# Side-chain changes in a minibinder against an ester cyclase

The binder covers a mixed surface on an ester cyclase from the Terrabacteria group: a proline-rich loop, one side of a helix, and strands in which hydrophobic side chains lie among acidic ones. All structures and outcomes described here are computed predictions, plausible but unverified by measurement.

Target sequence: MDPTSAARRWADTWSRAWPQRDVEAIAALYADGAVYRSPAFGPPDLGLSGVRRYLNENLPAEENIECWFGQPIVSGDRAAIEWWGSWTEQNQELSFAGVTVLRFDDRGKVVEHRDYDNHVERRQPPYADW

Starting binder, 69 residues: MTYEELQKIADKKGEKLVDEMEKTGERSTSIPAEDMTDLMKNGITLALHQHRHKPLFQPEGDKVRIIKR

Predicted structure:
């Protein structure tokens, strides 16, 4: 699968599965040997078990999830995809705006995932011409 | 005491706090707001990053809640 199609599938799947807290739909995007960094500053979560650990630790705490994904920026086997997410967590409204940098294998599965994001303590959708 | 020495003390306190969170499995804990100095916030952040977590800090009256994402 070409990287542009893989990046679009990644964004489309996350946009649907994240609000549904569908861990397995998201995990299916990743290769067995995937390296998942969120945040970038620490050691990674490794493999599909690492991806599931990250998702199972975070998704259940996120209520009323809204999300938006931008058009992928693709170069070679790598993509950068902007996103925004808003949810309620422990009675606090939160929004994260970030970018995920991805690398794909020949099947279009993610072998590298790295998040960079900022947050605010309110629900804030993307600005009008995002 | 130098700023660097004060930061190292806060780093050790942050490490202890996060180690306890990891031991108990609690996603969040609270400390007195007066104890959440800039140095302490930085130390907790370092420790959470080392355990593959992003910090959230949420004021709750006279306390600050720490969430490990």
């Amino acid at each position: 699968m070409d990287p542009t199609s893989a990046a679009r599938r990644w964004a489309d799947t996350w946009s649907r599965a994240w609000p549904q807290r569908d861990v397995e739909a998201i995990a299916a995007l990743y290769a067995d040997g995937a390296v998942y960094r969120s945040p970038a500053f620490g050691p990674p979560d490794l493999g599909l078990s690492g991806v599931r650990r990250y998702l199972n630790e975070n998704l259940p705490a996120e209520e009323n999830i809204e999300c938006w994904f931008g058009q992928p920026i693709v170069s070679g086997d790598r993509a950068a995809i902007e996103w925004w997410g808003s949810w309620t967590e422990q009675n606090q409204e939160l929004s994260f705006a970030g970018v995920t940098v991805l690398r794909f294998d020949d099947r279009g599965k993610v072998v590298e995932h790295r998040d960079y994001d900022n947050h605010v303590e309110r629900r804030q959708p993307p600005y009008a011409d995002w | 005491m130098t700023y660097e020495e004060l930061q190292k003390i806060a780093d050790k306190k942050g490490e202890k706090l996060v180690d306890e969170m990891e031991k108990t499995g609690e996603r969040s804990t609270s400390i007195p707001a007066e104890d959440m100095t800039d140095l302490m916030k930085n130390g907790i952040t370092l420790a959470l990053h080392q355990h593959r977590h992003k910090p959230l800090f949420q004021p709750e009256g006279d306390k600050v809640r720490i969430i490990k994402r």

Each trial alters the working design, the best-ranked binder up to that point. Changes always refer to binder residues, and target residues are identified as such.

## Trial 1: Glu26Ala + Arg27Thr + His49Tyr + His53Arg

Loop residue Arg27 hydrogen-bonds to the target's helix and pairs with target Glu89, while His49, in helix 2, rests on target Pro39 and Phe41. His53 only grazes the target, and Glu26 has no steady partner. The resulting interface is likely far worse than the starting one. No reliable bound arrangement emerges; losing the Arg27 contacts is a plausible cause, though no change is isolated.

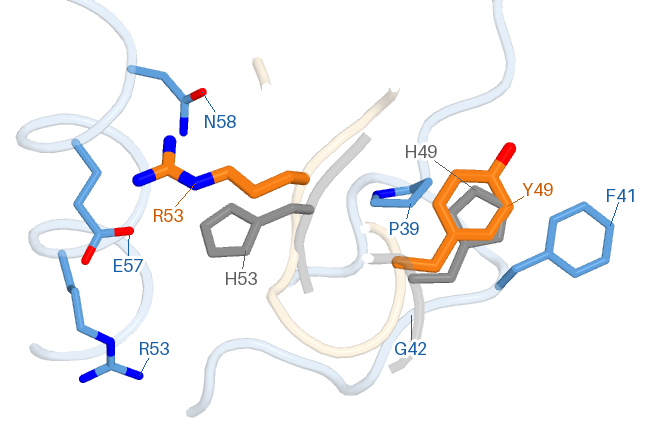
His49Tyr and His53Arg near target Pro39, Phe41 and Glu57, with old side chains gray, new ones orange and target residues blue. The close-ups each come from a single predicted structure, whose polar contacts are dashed; the text goes by what most predictions agree on, which may be fewer bonds.

## Trial 2: Lys54Tyr + Phe57Asn + Arg69Leu

Loop residue Lys54 bonds to target Ser38 and Asp117, terminal Arg69 pairs with target Glu62 and Glu89, and Phe57 brushes target Glu121. The binder bearing these changes is predicted to underperform the working design. Tyr54 hydrogen-bonds to target Asp117 and Leu69 meets target Leu94 and Phe96, but this may not repay the loss of two positive charges facing an acidic surface.

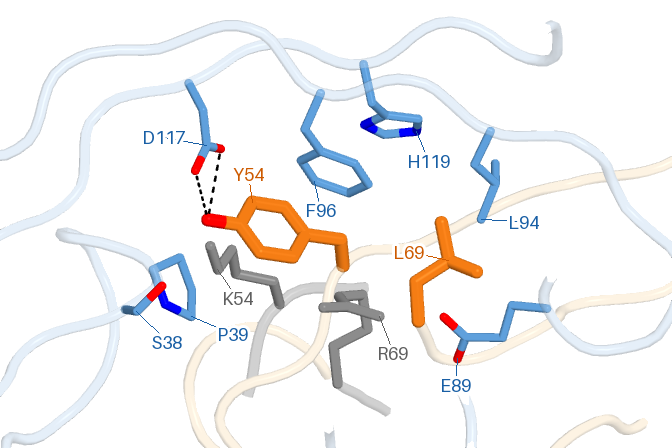
Lys54Tyr and Arg69Leu beside target Glu89, Phe96 and Asp117.

## Trial 3: Gln58Ile

Gln58, in strand 2, lies against target Gln92. Carrying isoleucine here, the binder outperforms the working design in predicted binding. Ile58 touches target Gln92 and Glu121, and binder Arg65 gains a hydrogen bond to the backbone of target Gln90. A β-branched side chain probably steadies the strand while extending its packing. The change is kept.

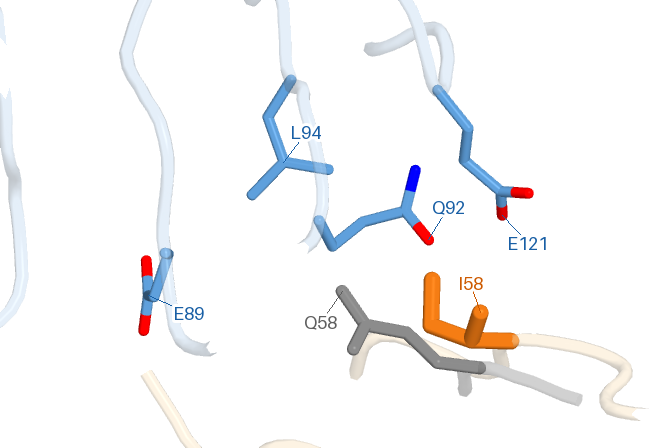
Gln58Ile with target Gln92 and Glu121.

## Trial 4: Arg27Glu + His49Asn + Gln50Lys + His53Arg

Arg27 engages target Glu57, Asn58, Ala61 and Glu89, and His49 covers target Pro39 and Phe41; Gln50 and His53 make only glancing contact. With all four replaced, the expected result is a much weaker binder, whose position on the target is uncertain. Glu27 would bring negative charge toward two target glutamates, a likely but unproven contributor.

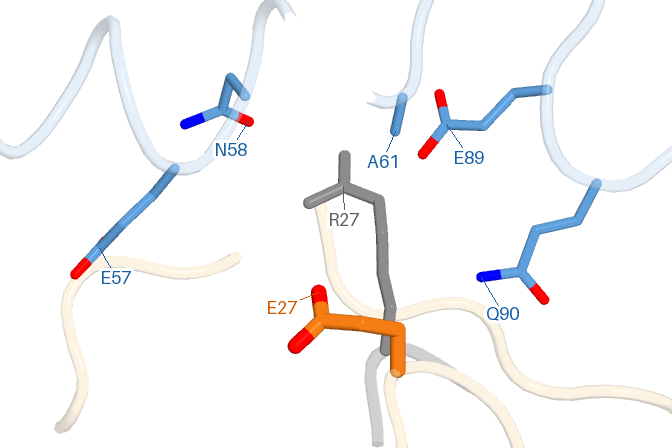
Arg27Glu near target Glu57, Asn58 and Glu89.

## Trial 5: Arg52Phe

Arg52, in the loop after helix 2, forms a salt bridge with target Asp45 and a hydrogen bond to the backbone of target Pro44. With phenylalanine in its place, predicted affinity falls far below that of the working design, and no convincing complex forms. The ring cannot donate hydrogen bonds, which suggests that this stretch of the target needs a polar partner.

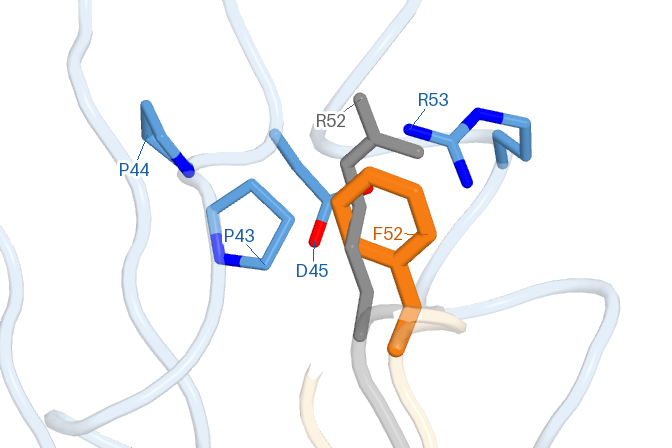
Arg52Phe beside target Pro43, Pro44, Asp45 and Arg53.

## Trial 6: Lys54Arg + Leu56Ile + Ile58Gln

Lys54 bonds to target Ser38 and Asp117. In strand 2, Leu56 touches target Leu94 and His119, and Ile58 touches target Gln92 and Glu121. Together the changes are predicted to hurt binding. Arg54 preserves both polar links and Ile56 packs more broadly, whereas Gln58 trades its packing for a hydrogen bond to target Gln92. Undoing the gain of trial 3 may explain the decline.

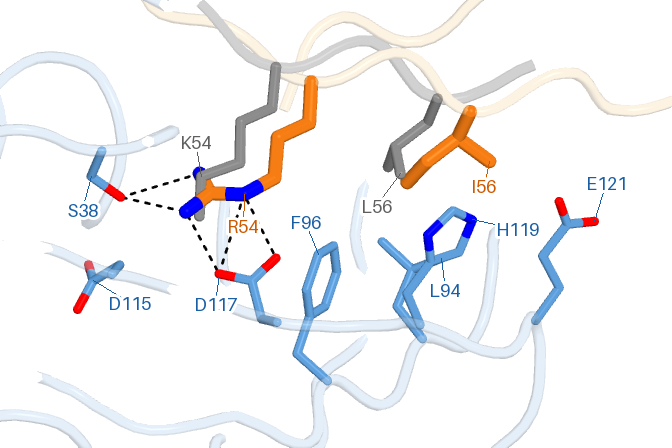
Lys54Arg and Leu56Ile with target Ser38, Phe96, Asp117 and His119.

## Trial 7: Arg27Tyr + Gln50Asp + Arg52Trp + Ile58His

Arg27 and Arg52 pair with target Glu89 and Asp45, respectively. Gln50 skims target Phe41 and Pro43, and Ile58 lies on target Gln92 and Glu121. The altered interface is likely far worse than that of the working design, and its geometry is unresolved. Removing two arginines while adding an aspartate probably spoils the charge match, although the bulky new rings could also interfere.

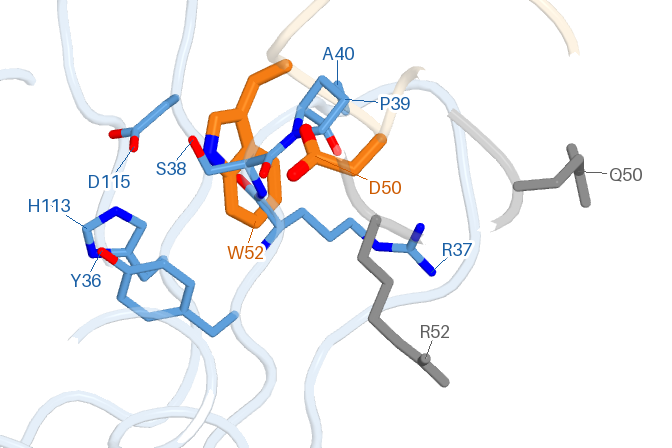
Arg52Trp and Gln50Asp, overlaid on the earlier design's pose, with target Arg37, Ser38 and Pro39.

## Trial 8: Tyr3Phe + Asp38Phe + His49Asn

His49 sits on target Pro39 and Phe41, whereas Tyr3 in helix 1 and Asp38 in helix 2 make no lasting target contact. The binder bearing these changes is predicted to fall far short of the working design and cannot be placed reliably. The contacts do not settle why; an effect on the binder's own fold is possible.

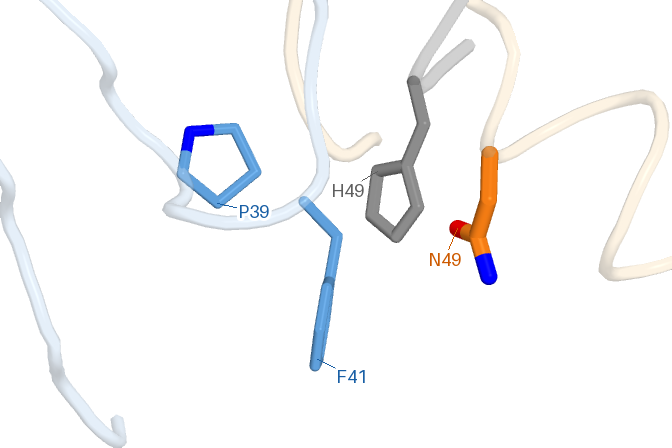
His49Asn beside target Pro39 and Phe41.

## Trial 9: Ser28Glu + Leu48Ala + His49Asn + Leu56Ile

Ser28, in strand 1, hydrogen-bonds to target Gln90. His49 meets target Pro39 and Phe41, Leu56 meets target Leu94 and His119, and Leu48 has no steady partner. This variant surpasses the working design in modelled binding.

Glu28 and Asn49 retain their predecessors' contacts, while Ile56 shifts onto target Phe96, His119 and Glu121. Binder Gln50 and His53 gain hydrogen bonds to the target's Phe41 backbone and Glu57, respectively. These adjustments may outweigh the bonds lost from Arg27 to target Asn58 and from Arg69 to target Glu89. All four changes carry forward, with none individually credited.

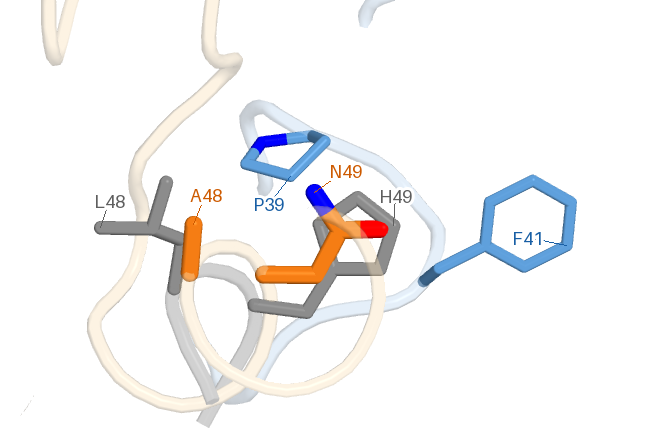
His49Asn and Leu48Ala with target Pro39 and Phe41.

## Trial 10: Lys54Glu + Ile58Leu + Arg69Gln

Lys54 pairs with target Asp117, Ile58 touches target Gln92, and Arg69 reaches target Glu62, Trp87 and Phe96. Swapping in the new residues gives a binder expected to be much weaker, with no dependable bound structure. Repulsion between Glu54 and target Asp117 is a reasonable, though unisolated, explanation.

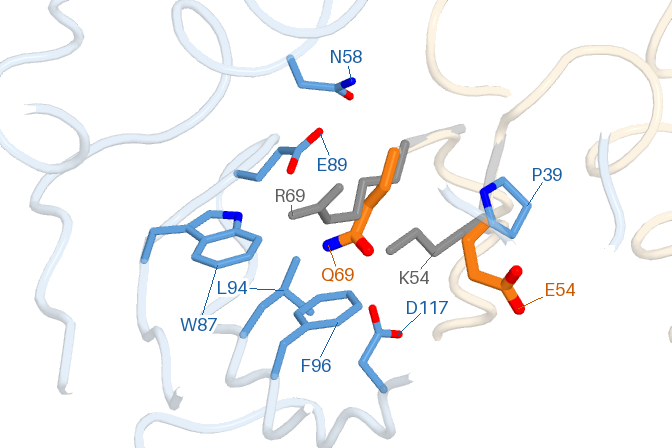
Lys54Glu and Arg69Gln, overlaid on the earlier design's pose, near target Trp87, Phe96 and Asp117.

## Trial 11: Asn49Leu + Arg52Val + Arg65Tyr

Asn49 rests on target Pro39 and Phe41, Arg52 bonds to target Pro44 and Asp45, and Arg65, in strand 3, bonds to the backbone of target Gln90. Computed affinity drops sharply from that of the working design, leaving the complex poorly defined. Valine, like phenylalanine, offers no polar group at position 52, which may account for much of the loss.

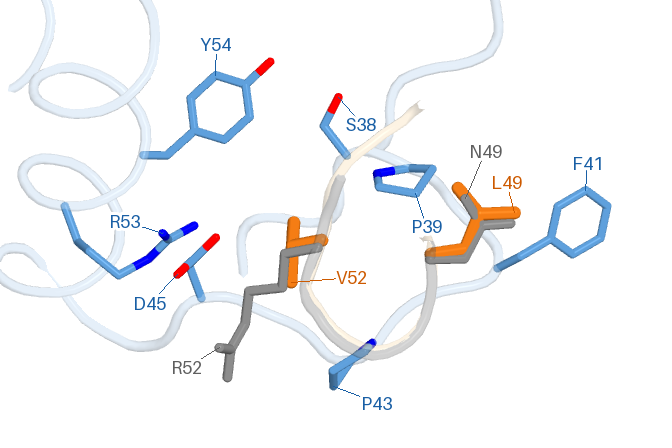
Arg52Val and Asn49Leu, overlaid on the earlier design's pose, with target Pro39, Phe41 and Asp45.

## Trial 12: Lys54Leu + Ile56Val + Ile67Thr + Arg69Val

Lys54 and Arg69 pair with target Asp117 and Glu62, respectively. Ile56 covers target Phe96, His119 and Glu121, and Ile67, in strand 3, covers target Glu89, Gln90 and Gln92. The combination is predicted to hurt binding severely. New contacts cannot be assigned, but loss of the Lys54 charge and reduced bulk at position 67 are both candidate causes.

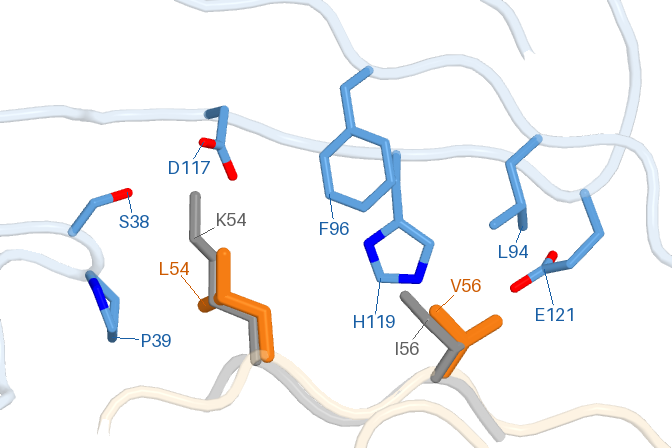
Lys54Leu and Ile56Val near target Phe96, Asp117 and His119.

## Trial 13: Phe57Arg + Ile67Tyr + Arg69Ile

Phe57 scarcely reaches target Glu121, Ile67 lies across target Glu89, Gln90 and Gln92, and Arg69 engages target Glu62, Trp87 and Phe96. The new interface is likely much poorer than that of the working design.

Tyr67 hydrogen-bonds to target Glu89 but leaves target Gln92, Ile69 meets target Leu94 and Phe96, and Arg57 finds no steady partner. Binder Arg27 and Glu28 also lose contacts, perhaps because the larger tyrosine displaces that edge of the interface.

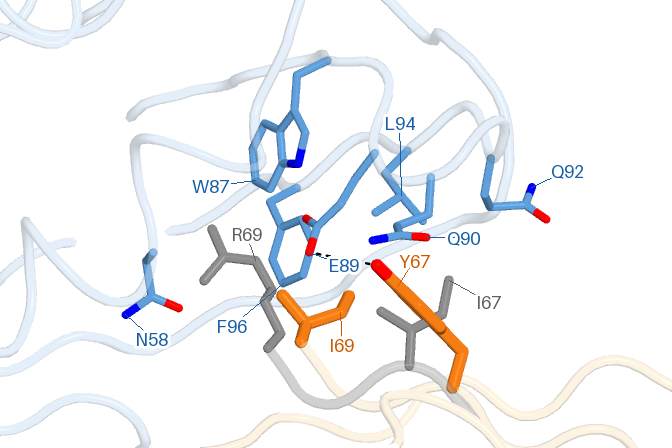
Arg69Ile and Ile67Tyr with target Glu89, Gln90, Leu94 and Phe96.

## Trial 14: Asn49His + Ile56Val + Arg69Thr

Asn49 touches target Pro39 and Phe41, Ile56 touches target Phe96, His119 and Glu121, and Arg69 pairs with target Glu62 while lying on target Trp87 and Phe96. The binder bearing these changes is predicted to outperform the working design.

His49 keeps the same partners, Val56 exchanges target Phe96 for Leu94, and Thr69 rests on target Glu89. Binder Lys54 now reaches target Phe96, and Arg27 regains its bond to target Asn58. Smaller side chains may let these two settle more closely, despite the lost salt bridge. All three changes are kept.

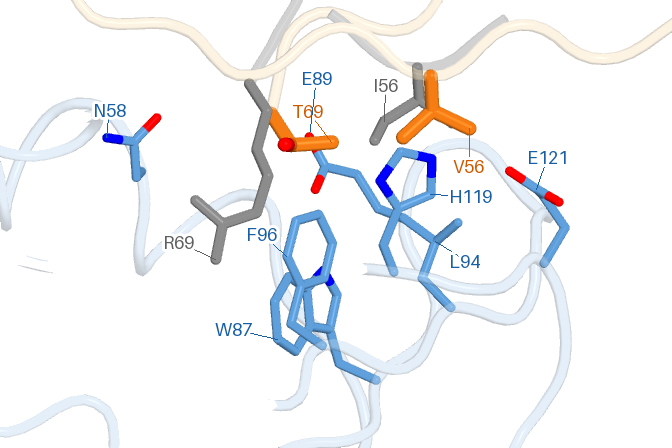
Arg69Thr and Ile56Val beside target Glu89, Leu94, Phe96 and His119.

## Trial 15: Ile67Ala

Ile67 spans target Glu89, Gln90 and Gln92. Carrying alanine instead, the binder falls far behind the working design in predicted binding and has no well-defined placement. A methyl group is probably too small to cover the aliphatic portions of these polar residues, and may also support strand 3 less well.

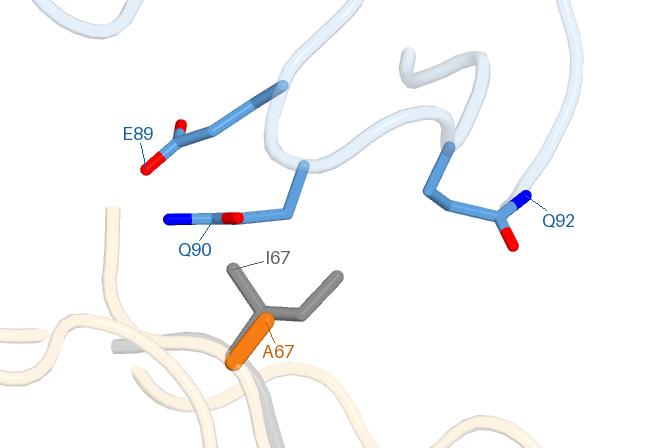
Ile67Ala, overlaid on the earlier design's pose, with target Glu89, Gln90 and Gln92.

## Trial 16: Arg52His

Arg52 bonds to the backbone of target Pro43 and Pro44 and pairs with target Asp45, but lies near the like-charged target Arg53. With histidine swapped in, the binder is expected to bind about as well as the working design. His52 hydrogen-bonds to the target's Pro43 backbone and Asp45, suggesting that polar bonding can substitute for the salt bridge, perhaps helped by reduced repulsion. The working design retains Arg52.

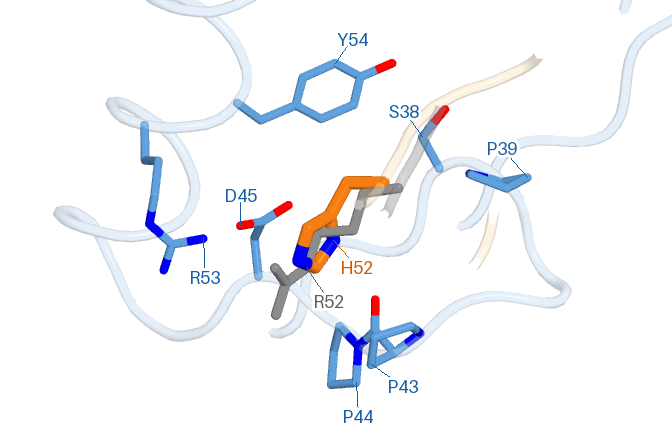
Arg52His near target Pro43, Asp45 and Arg53.

## Trial 17: Lys54Arg + Phe57Leu + Arg65Gly + Ile67Pro

Lys54 bonds to target Ser38 and Asp117, Phe57 grazes target Glu121, and Arg65 and Ile67 hold the region around target Gln90. Predicted affinity is greatly diminished relative to the working design, and no trustworthy complex results. Glycine and proline both tend to destabilize strands, so damage to strand 3 is a likely contributor.

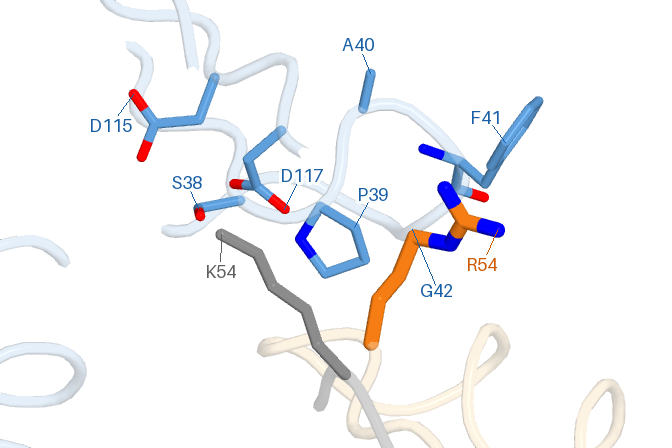
Lys54Arg, overlaid on the earlier design's pose, with target Ser38, Pro39 and Asp117.

## Ser28Glu + Leu48Ala + Leu56Val + Gln58Ile + Arg69Thr

The best design overall is that of trial 14, which builds on trials 3 and 9 and returns position 49 to histidine. It is predicted to bind far better than the start, with a confidently modelled interface.

Final sequence: MTYEELQKIADKKGEKLVDEMEKTGERETSIPAEDMTDLMKNGITLAAHQHRHKPVFIPEGDKVRIIKT

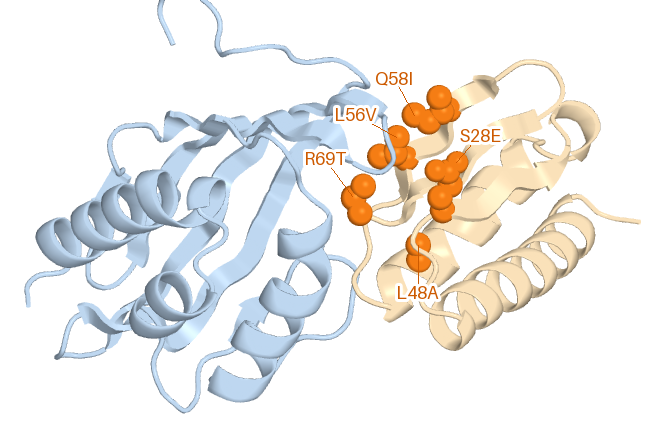
The whole final complex, with the target pale blue, the binder pale orange and side chains that differ from the start as orange spheres.

## What this target wants from a binder

The predictions favor positive charge at binder positions 27 and 54: arginine facing target Glu57 and Glu89, and lysine facing target Ser38 and Asp117. Every variant replacing either ranks lower, although neither is changed alone. Position 52 favors a hydrogen-bonding side chain, arginine or histidine, for target Asp45 and the adjacent backbone. Position 69 can do without a charge.

Along the strands, the predictions favor β-branched hydrophobic residues: isoleucine at 58 and 67, each supported by a single change, and valine or isoleucine at 56. Histidine or asparagine at 49 can cover target Pro39 and Phe41. The predictions disfavor acidic residues at 27 or 54, nonpolar residues at 52, and shrinking Ile67; combined changes also argue against a bulky ring at 67 or strand-breaking residues in strand 3.